# A nanobody against the helices of FlgN

The starting design was a 120-residue nanobody that sat across two helical stretches of the flagella synthesis protein FlgN from Lactobacillaceae. Every structure and outcome described here was computed, and none has been tested in the laboratory.

Target sequence: MNEKTFQVKLRQFIRLLKQEQKFLIADDGAALTELVPKKADFVPLFDQYAGDIGQTTRELIQEIQELQETNLLLTQQALAYQQKIMETIQKSLAKQEVPYGKAAKQVQSAEHAEIPAAIVDQSF

Starting nanobody: EVQLVESGGGLVQAGGSLRLSCAASGFTISNALSTWYRQAPGKEREWVAAIISNDKTFYADSVKGRFTISRDNSKNTVYLQMNSLKPEDTAVYYCNVRVFLPSGGKNSYWGQGTQVTVSS

Residues are numbered sequentially along each chain, without an antibody numbering scheme. On one stretch, the nanobody's framework Trp47 lay against the target's Ile25 and Ala26, and Tyr37 hydrogen-bonded to the backbone of Ile25. From CDR3, Arg98 and Lys106 formed salt bridges with the target's nearby Asp27.

On the other stretch, Leu33 of CDR1 and Ile52, Asn54 and Lys56 of CDR2 covered the target's Thr70, Leu73 and Leu74. The binder's Phe58 spanned the two. Each variant was compared with the baseline, the best design up to that point, beginning with this one.

## The loops facing Ile25, Asp27 and Leu74

The first variant combined T35L and G104R, and predicted binding stayed about the same. The binder's Thr35 had only grazed the target's Ile25, and Gly104 had done the same at Gln77. The variant had no reliable pose, so what the larger side chains touched was unknown. The baseline was kept.

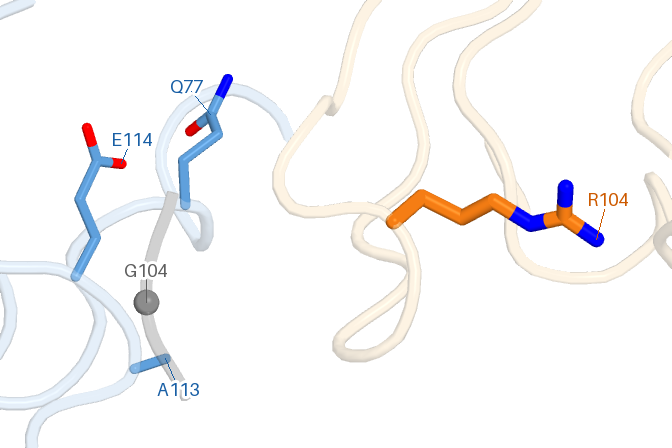
G104R is laid onto the earlier pose near the target's Gln77, Ala113 and Glu114, with the old side chain gray, the new one orange and target residues blue. These views use one predicted model apiece and draw its polar contacts as dashes; the text follows the consensus of the predictions, so the two can differ.

With L33Y, P102S and G105F, predicted binding was weaker. The binder's Leu33 had rested on the target's Leu74, while Pro102 and Gly105 had no lasting contacts. A tyrosine ring may have been too bulky at position 33, but there was no dependable pose to check, and the CDR3 substitutions could also have changed the loop's shape.

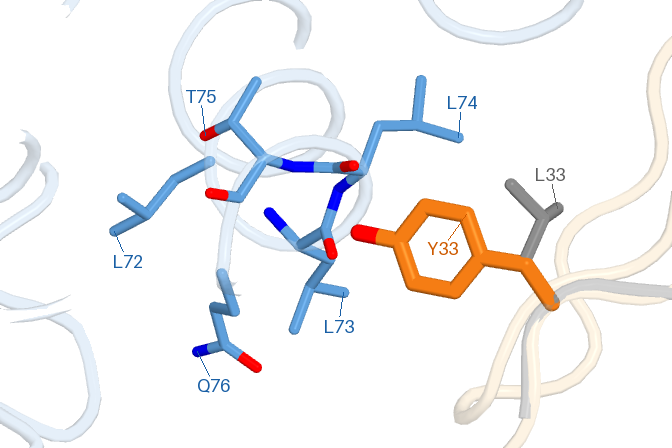
L33Y is laid onto the earlier pose beside target residues Leu72 to Gln76.

A50L, F100L and G104V together weakened predicted binding. The original residues had made only glancing contact with the target: Ala50 with Ile25, Phe100 with Leu74 and Gly104 with Gln77. Such light contacts did not explain the decline, and the variant could not be placed with confidence.

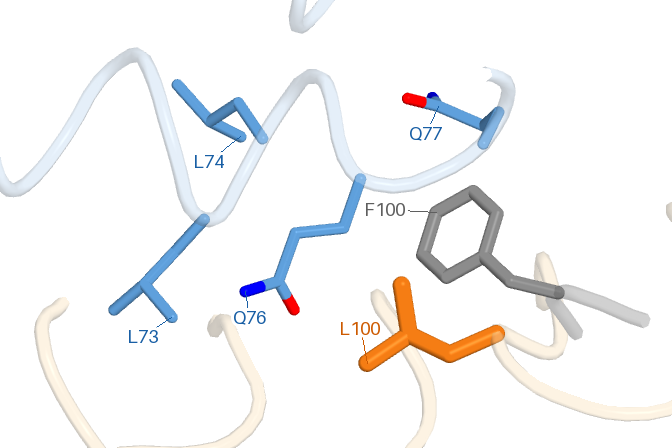
F100L is laid onto the earlier pose near the target's Leu73, Leu74, Gln76 and Gln77.

Pairing S53I with R98W gave weaker predicted binding. The binder's Ser53 had brushed the target's Leu73, whereas Arg98 had paired with Asp27 and hydrogen-bonded to the backbone of Leu24 and Ile25. Tryptophan is uncharged and its ring is rigid, so it may have fitted this spot poorly, though the pose was too uncertain to tell.

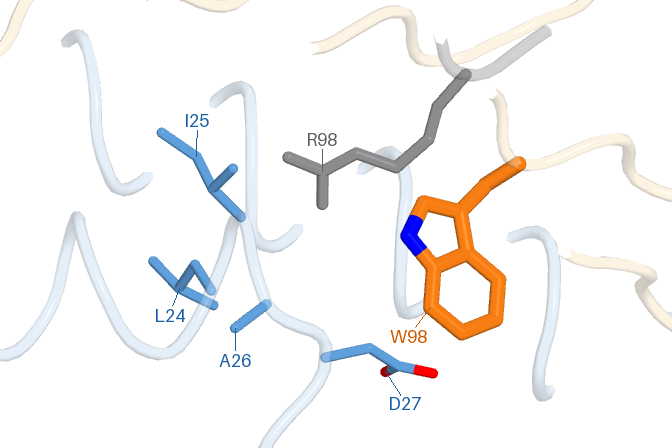
R98W is shown beside the target's Leu24, Ile25, Ala26 and Asp27.

The next variant carried R98Q and S103D, and its predicted binding was weaker too. Glutamine could not keep the salt bridge from position 98 to the target's Asp27, and Asp103 put a negative charge at a CDR3 position that had no steady contact. No trustworthy pose emerged, and the two effects could not be separated.

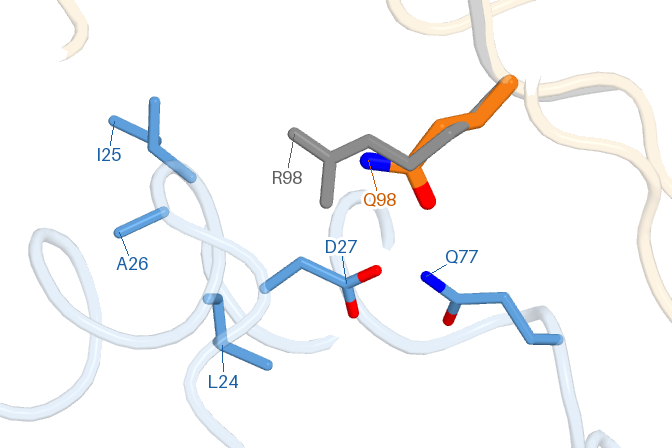
R98Q is laid onto the earlier pose with the target's Leu24 to Asp27 and Gln77.

## CDR2 and the edges of the interface

F58L and S103R made predicted binding stronger, and the pair entered the baseline. The binder's Phe58 had spread over the target's Gln21, Ile25 and Thr70, while the smaller Leu58 settled on Thr70 and Leu74. Position 103 still made no lasting contact.

The nanobody also shifted. Its Thr35 came to rest on the target's Ile25 and its Asp61 formed a salt bridge with Lys18, while Asn54 let go of Leu73 and Lys56 of Thr70. Removing the ring plausibly allowed this new seating, although a contribution from Arg103 could not be excluded.

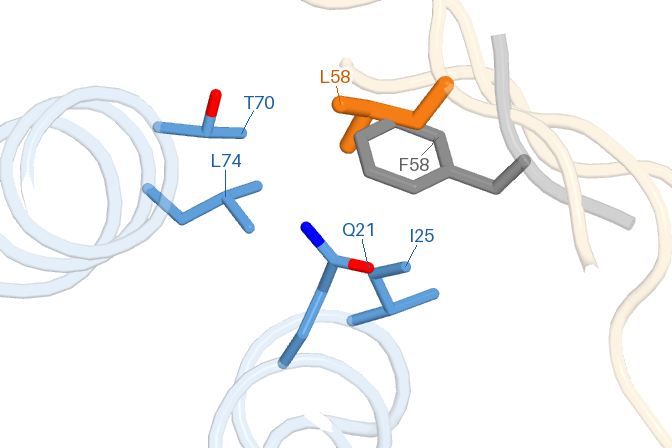
F58L is shown among the target's Gln21, Ile25, Thr70 and Leu74.

N31D with T57E left predicted binding essentially unchanged. The binder's Asn31 had been at the very edge of the target's Gln77, and neither new acidic side chain found a steady partner. The charges probably faced solvent, and they were not retained.

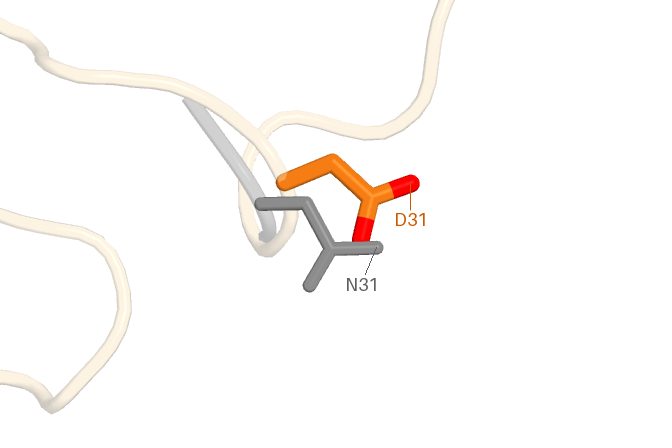
N31D is shown with the old binder laid onto the new pose and no target residue close enough to draw.

I29F, tried alone, made no appreciable difference to predicted binding. Neither isoleucine nor phenylalanine at this CDR1 position stayed in touch with the target, so the extra hydrophobic surface had no partner there. The baseline stood.

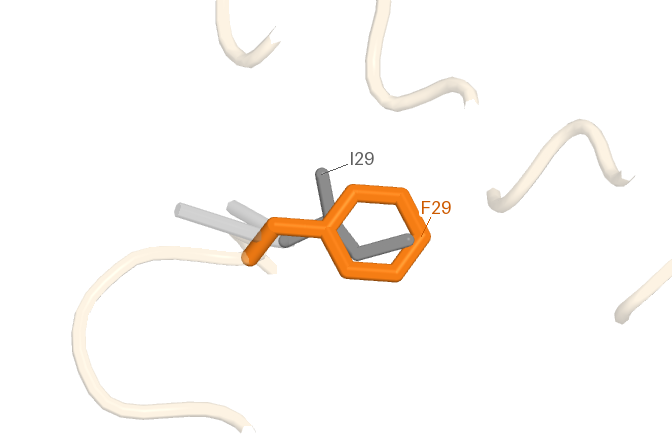
I29F is shown with the old binder laid onto the new pose and no target residue within drawing range.

A variant with I52F, S53R and S108T came out level in predicted binding and was set aside. The binder's Ile52 had touched the target's Leu74 and Gln77, whereas Phe52 lay on Leu73 and Leu74 in a shifted pose that drew Leu58 off Leu74. Ser53 had skimmed Gln77, and Arg53 came near the like-charged Lys84. Position 108 stayed clear. The ring seemed to exchange one hydrophobic fit for another.

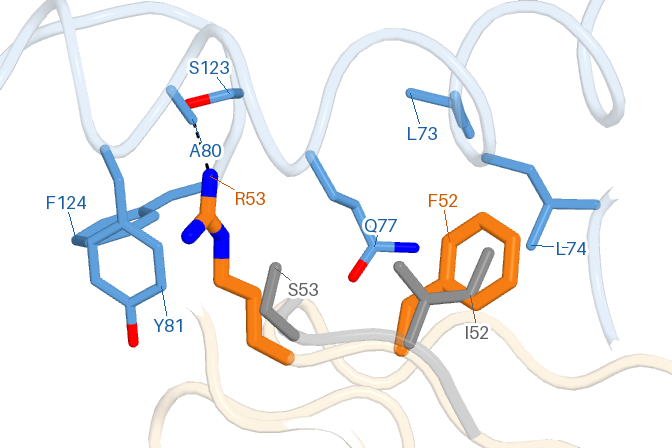
I52F and S53R are shown, with the old binder laid onto the new pose, near the target's Leu73, Leu74, Gln77, Ala80 and Tyr81.

Predicted binding weakened with S30R, L58F and K106R. The restored Phe58 returned to the target's Gln21, Ile25 and Thr70, and several starting contacts reappeared, including the hydrogen bond from the binder's Tyr37. Arg106 paired with Asp27, which Lys106 had not steadily reached in this baseline, and Arg30 found no partner.

However, Thr35 left the target's Ile25, Asp61 lost Lys18, and Arg98 no longer lay against Asp27. This near reversal of the earlier shift suggested that position 58 governed how the nanobody sat.

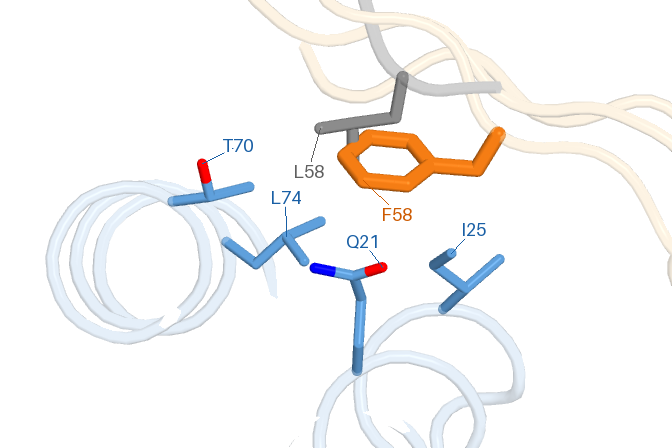
L58F is shown against the target's Gln21, Ile25, Thr70 and Leu74.

When T35E was combined with F100L, predicted binding was much weaker, and no reliable pose remained. The binder's Thr35 had been resting on the target's Ile25, and Phe100 had lightly touched Tyr81. Burying a carboxylate against isoleucine is usually costly, which offered a likely cause, though losing the ring may also have mattered.

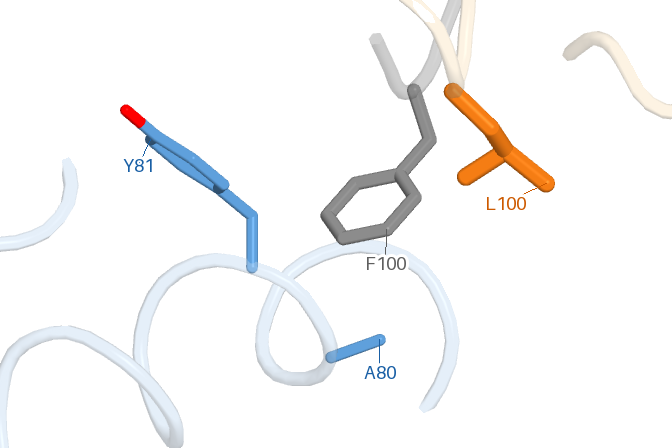
F100L is laid onto the earlier pose beside the target's Ala80 and Tyr81.

## CDR1 and CDR3 between Ile25 and Tyr81

L33Q on its own strengthened predicted binding and became part of the baseline. The binder's Leu33 had made a hydrophobic contact with the target's Leu74. In a shifted pose, Gln33 hydrogen-bonded to both the backbone of Ile25 and Gln77. A glutamine amide can donate and accept hydrogen bonds, and linking the two target stretches this way was apparently worth more than the leucine contact.

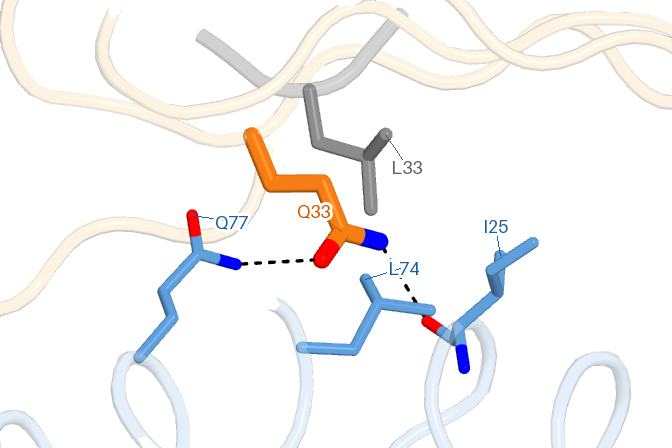
L33Q is shown among the target's Ile25, Leu74 and Gln77.

Next came I29F, N31P and R98M, which gave stronger predicted binding and were all carried forward. Phe29 remained away from the target, but Pro31 lay on the target's Tyr81, where Asn31 had had no steady contact. Met98 gave up arginine's salt bridge while still resting against Asp27.

The pose moved again, bringing the binder's Phe100 onto Ala78, Pro102 onto Tyr81 and Lys106 against Asp27. Proline rings often sit well on aromatic faces, and flexible methionine may have preserved the useful packing of arginine. Since I29F alone had been neutral earlier, the other two substitutions were the likelier contributors, but neither was isolated.

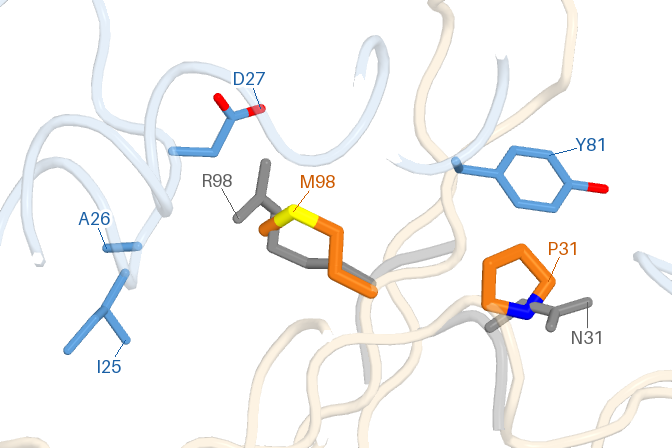
R98M and N31P are shown, with the old binder laid onto the new pose, near the target's Ile25, Ala26, Asp27 and Tyr81.

With K106R alone, predicted binding held steady. Lysine and arginine both lay against the target's Asp27 and formed a salt bridge with it, so either long, positive side chain appeared to serve. The baseline kept lysine.

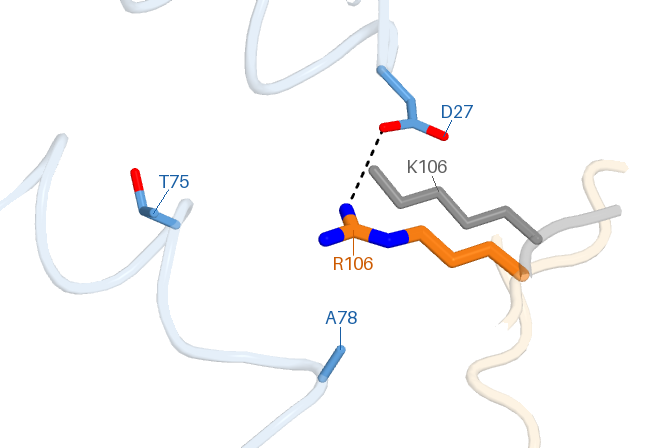
K106R is shown near the target's Asp27, Thr75 and Ala78.

## The helical face from Thr70 to Tyr81

F29I, I52F and L58F together made predicted binding far weaker and left the pose uncertain. The binder's Ile52 had covered the target's Leu73, Leu74 and Gln77, with Leu58 alongside on Thr70 and Leu74, and Phe29 had no contact. Because Phe52 had been tolerated earlier next to Leu58, the ring at position 58, or crowding between the two rings, seemed the more probable cause.

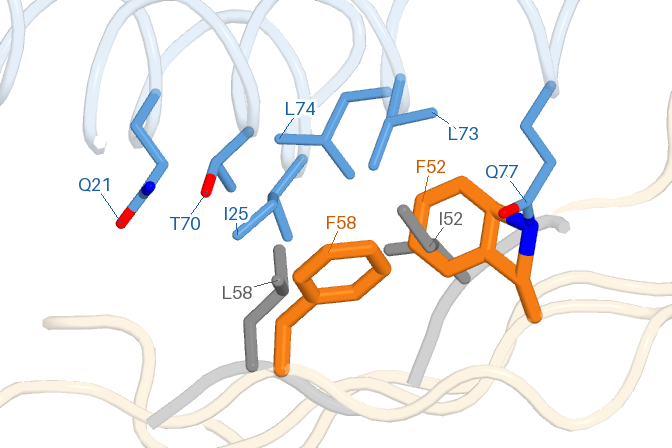
L58F and I52F are shown with the target's Gln21, Ile25, Thr70, Leu73, Leu74 and Gln77.

For L58V with F100H, predicted binding was much weaker. The shorter Val58 kept the target's Thr70 but lost Leu74, and His100 lay on Tyr81, whereas Phe100 had covered Gln77 and Ala78. As the nanobody moved, its Pro31 and Pro102 came off Tyr81, Ser53 stopped resting on Gln77, and Asp61 approached the target's like-charged Glu63. Smaller side chains at both sites may have loosened the fit along the helix.

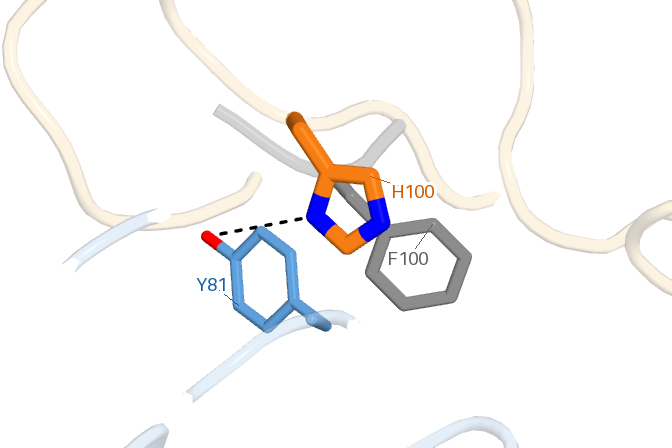
F100H is shown beside the target's Tyr81, with the old binder laid onto the new pose.

T35M and F100S also yielded far weaker predicted binding. The binder's Thr35 had fitted against the target's Ile25, and Phe100 against Gln77 and Ala78. Serine offers almost none of the ring's hydrophobic surface, and methionine needs more room than threonine. Either could have hurt, and no credible pose was available to distinguish them.

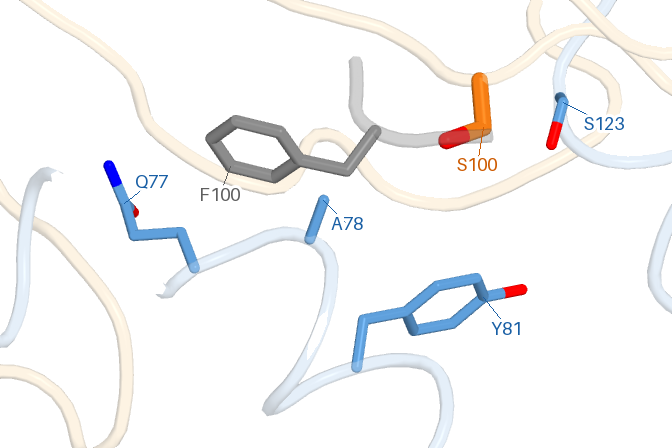
F100S is laid onto the earlier pose near the target's Gln77, Ala78 and Tyr81.

With G26F, Q33F and I52N, predicted binding became much weaker and the variant could not be reliably positioned. The binder's Gly26 had no steady contact, but the other substitutions reversed the chemistry of central positions. Phe33 could not make glutamine's hydrogen bonds to the target's Ile25 and Gln77, and Asn52 put a polar amide where isoleucine had covered Leu73 and Leu74. Both mismatches plausibly contributed.

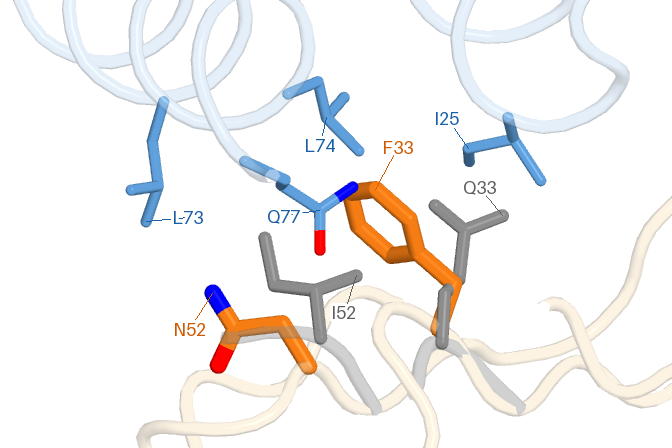
Q33F and I52N are laid onto the earlier pose among the target's Ile25, Leu73, Leu74 and Gln77.

## The interface as a whole

The best design carried I29F, N31P, L33Q, F58L, R98M and S103R. Its predicted binding was far stronger than that of the starting nanobody, although confidence in the modelled interface was only moderate.

Final nanobody: EVQLVESGGGLVQAGGSLRLSCAASGFTFSPAQSTWYRQAPGKEREWVAAIISNDKTLYADSVKGRFTISRDNSKNTVYLQMNSLKPEDTAVYYCNVMVFLPRGGKNSYWGQGTQVTVSS

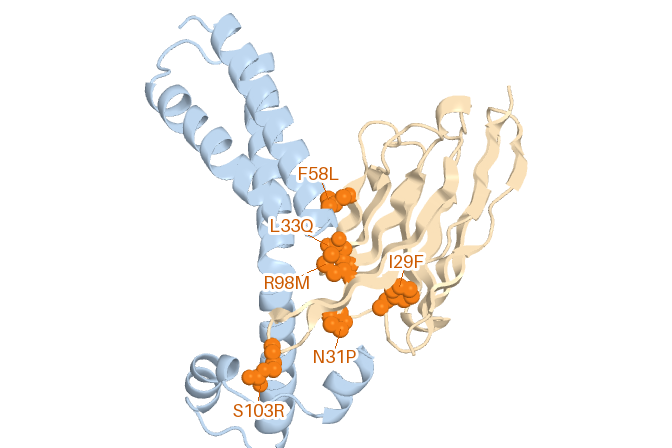
The whole final complex is shown with the target pale blue, the binder pale orange and the side chains that differ from the start as orange spheres.

The predictions favored a hydrophobic cover for the target's Thr70, Leu73 and Leu74, supplied by the binder's Ile52 and Leu58, with a polar link beside it. Gln33, the only gain traced to a single substitution, joined the backbone of Ile25 to Gln77, which also hydrogen-bonded with the binder's Ser53. Further along the helix, Phe100 covered Gln77 and Ala78, and Pro31 and Pro102 met Tyr81.

On the other stretch, the favored design placed Thr35 and Trp47 against the target's Ile25 and acidic Asp61 opposite Lys18. The target's Asp27 was served equally by lysine or arginine at binder position 106, with uncharged Met98 alongside.

The predictions argued against aromatic rings at binder positions 33 and 58, valine at 58, asparagine at 52, glutamate or methionine at 35, tryptophan or glutamine at 98, and leucine, histidine or serine in place of Phe100. Each of these came with other substitutions, so the cautions are tentative. Overall, the modelled target favored closely fitted hydrophobic side chains on its helices, hydrogen-bonding partners for Gln77 and the Ile25 backbone, and complementary charges at Lys18 and Asp27.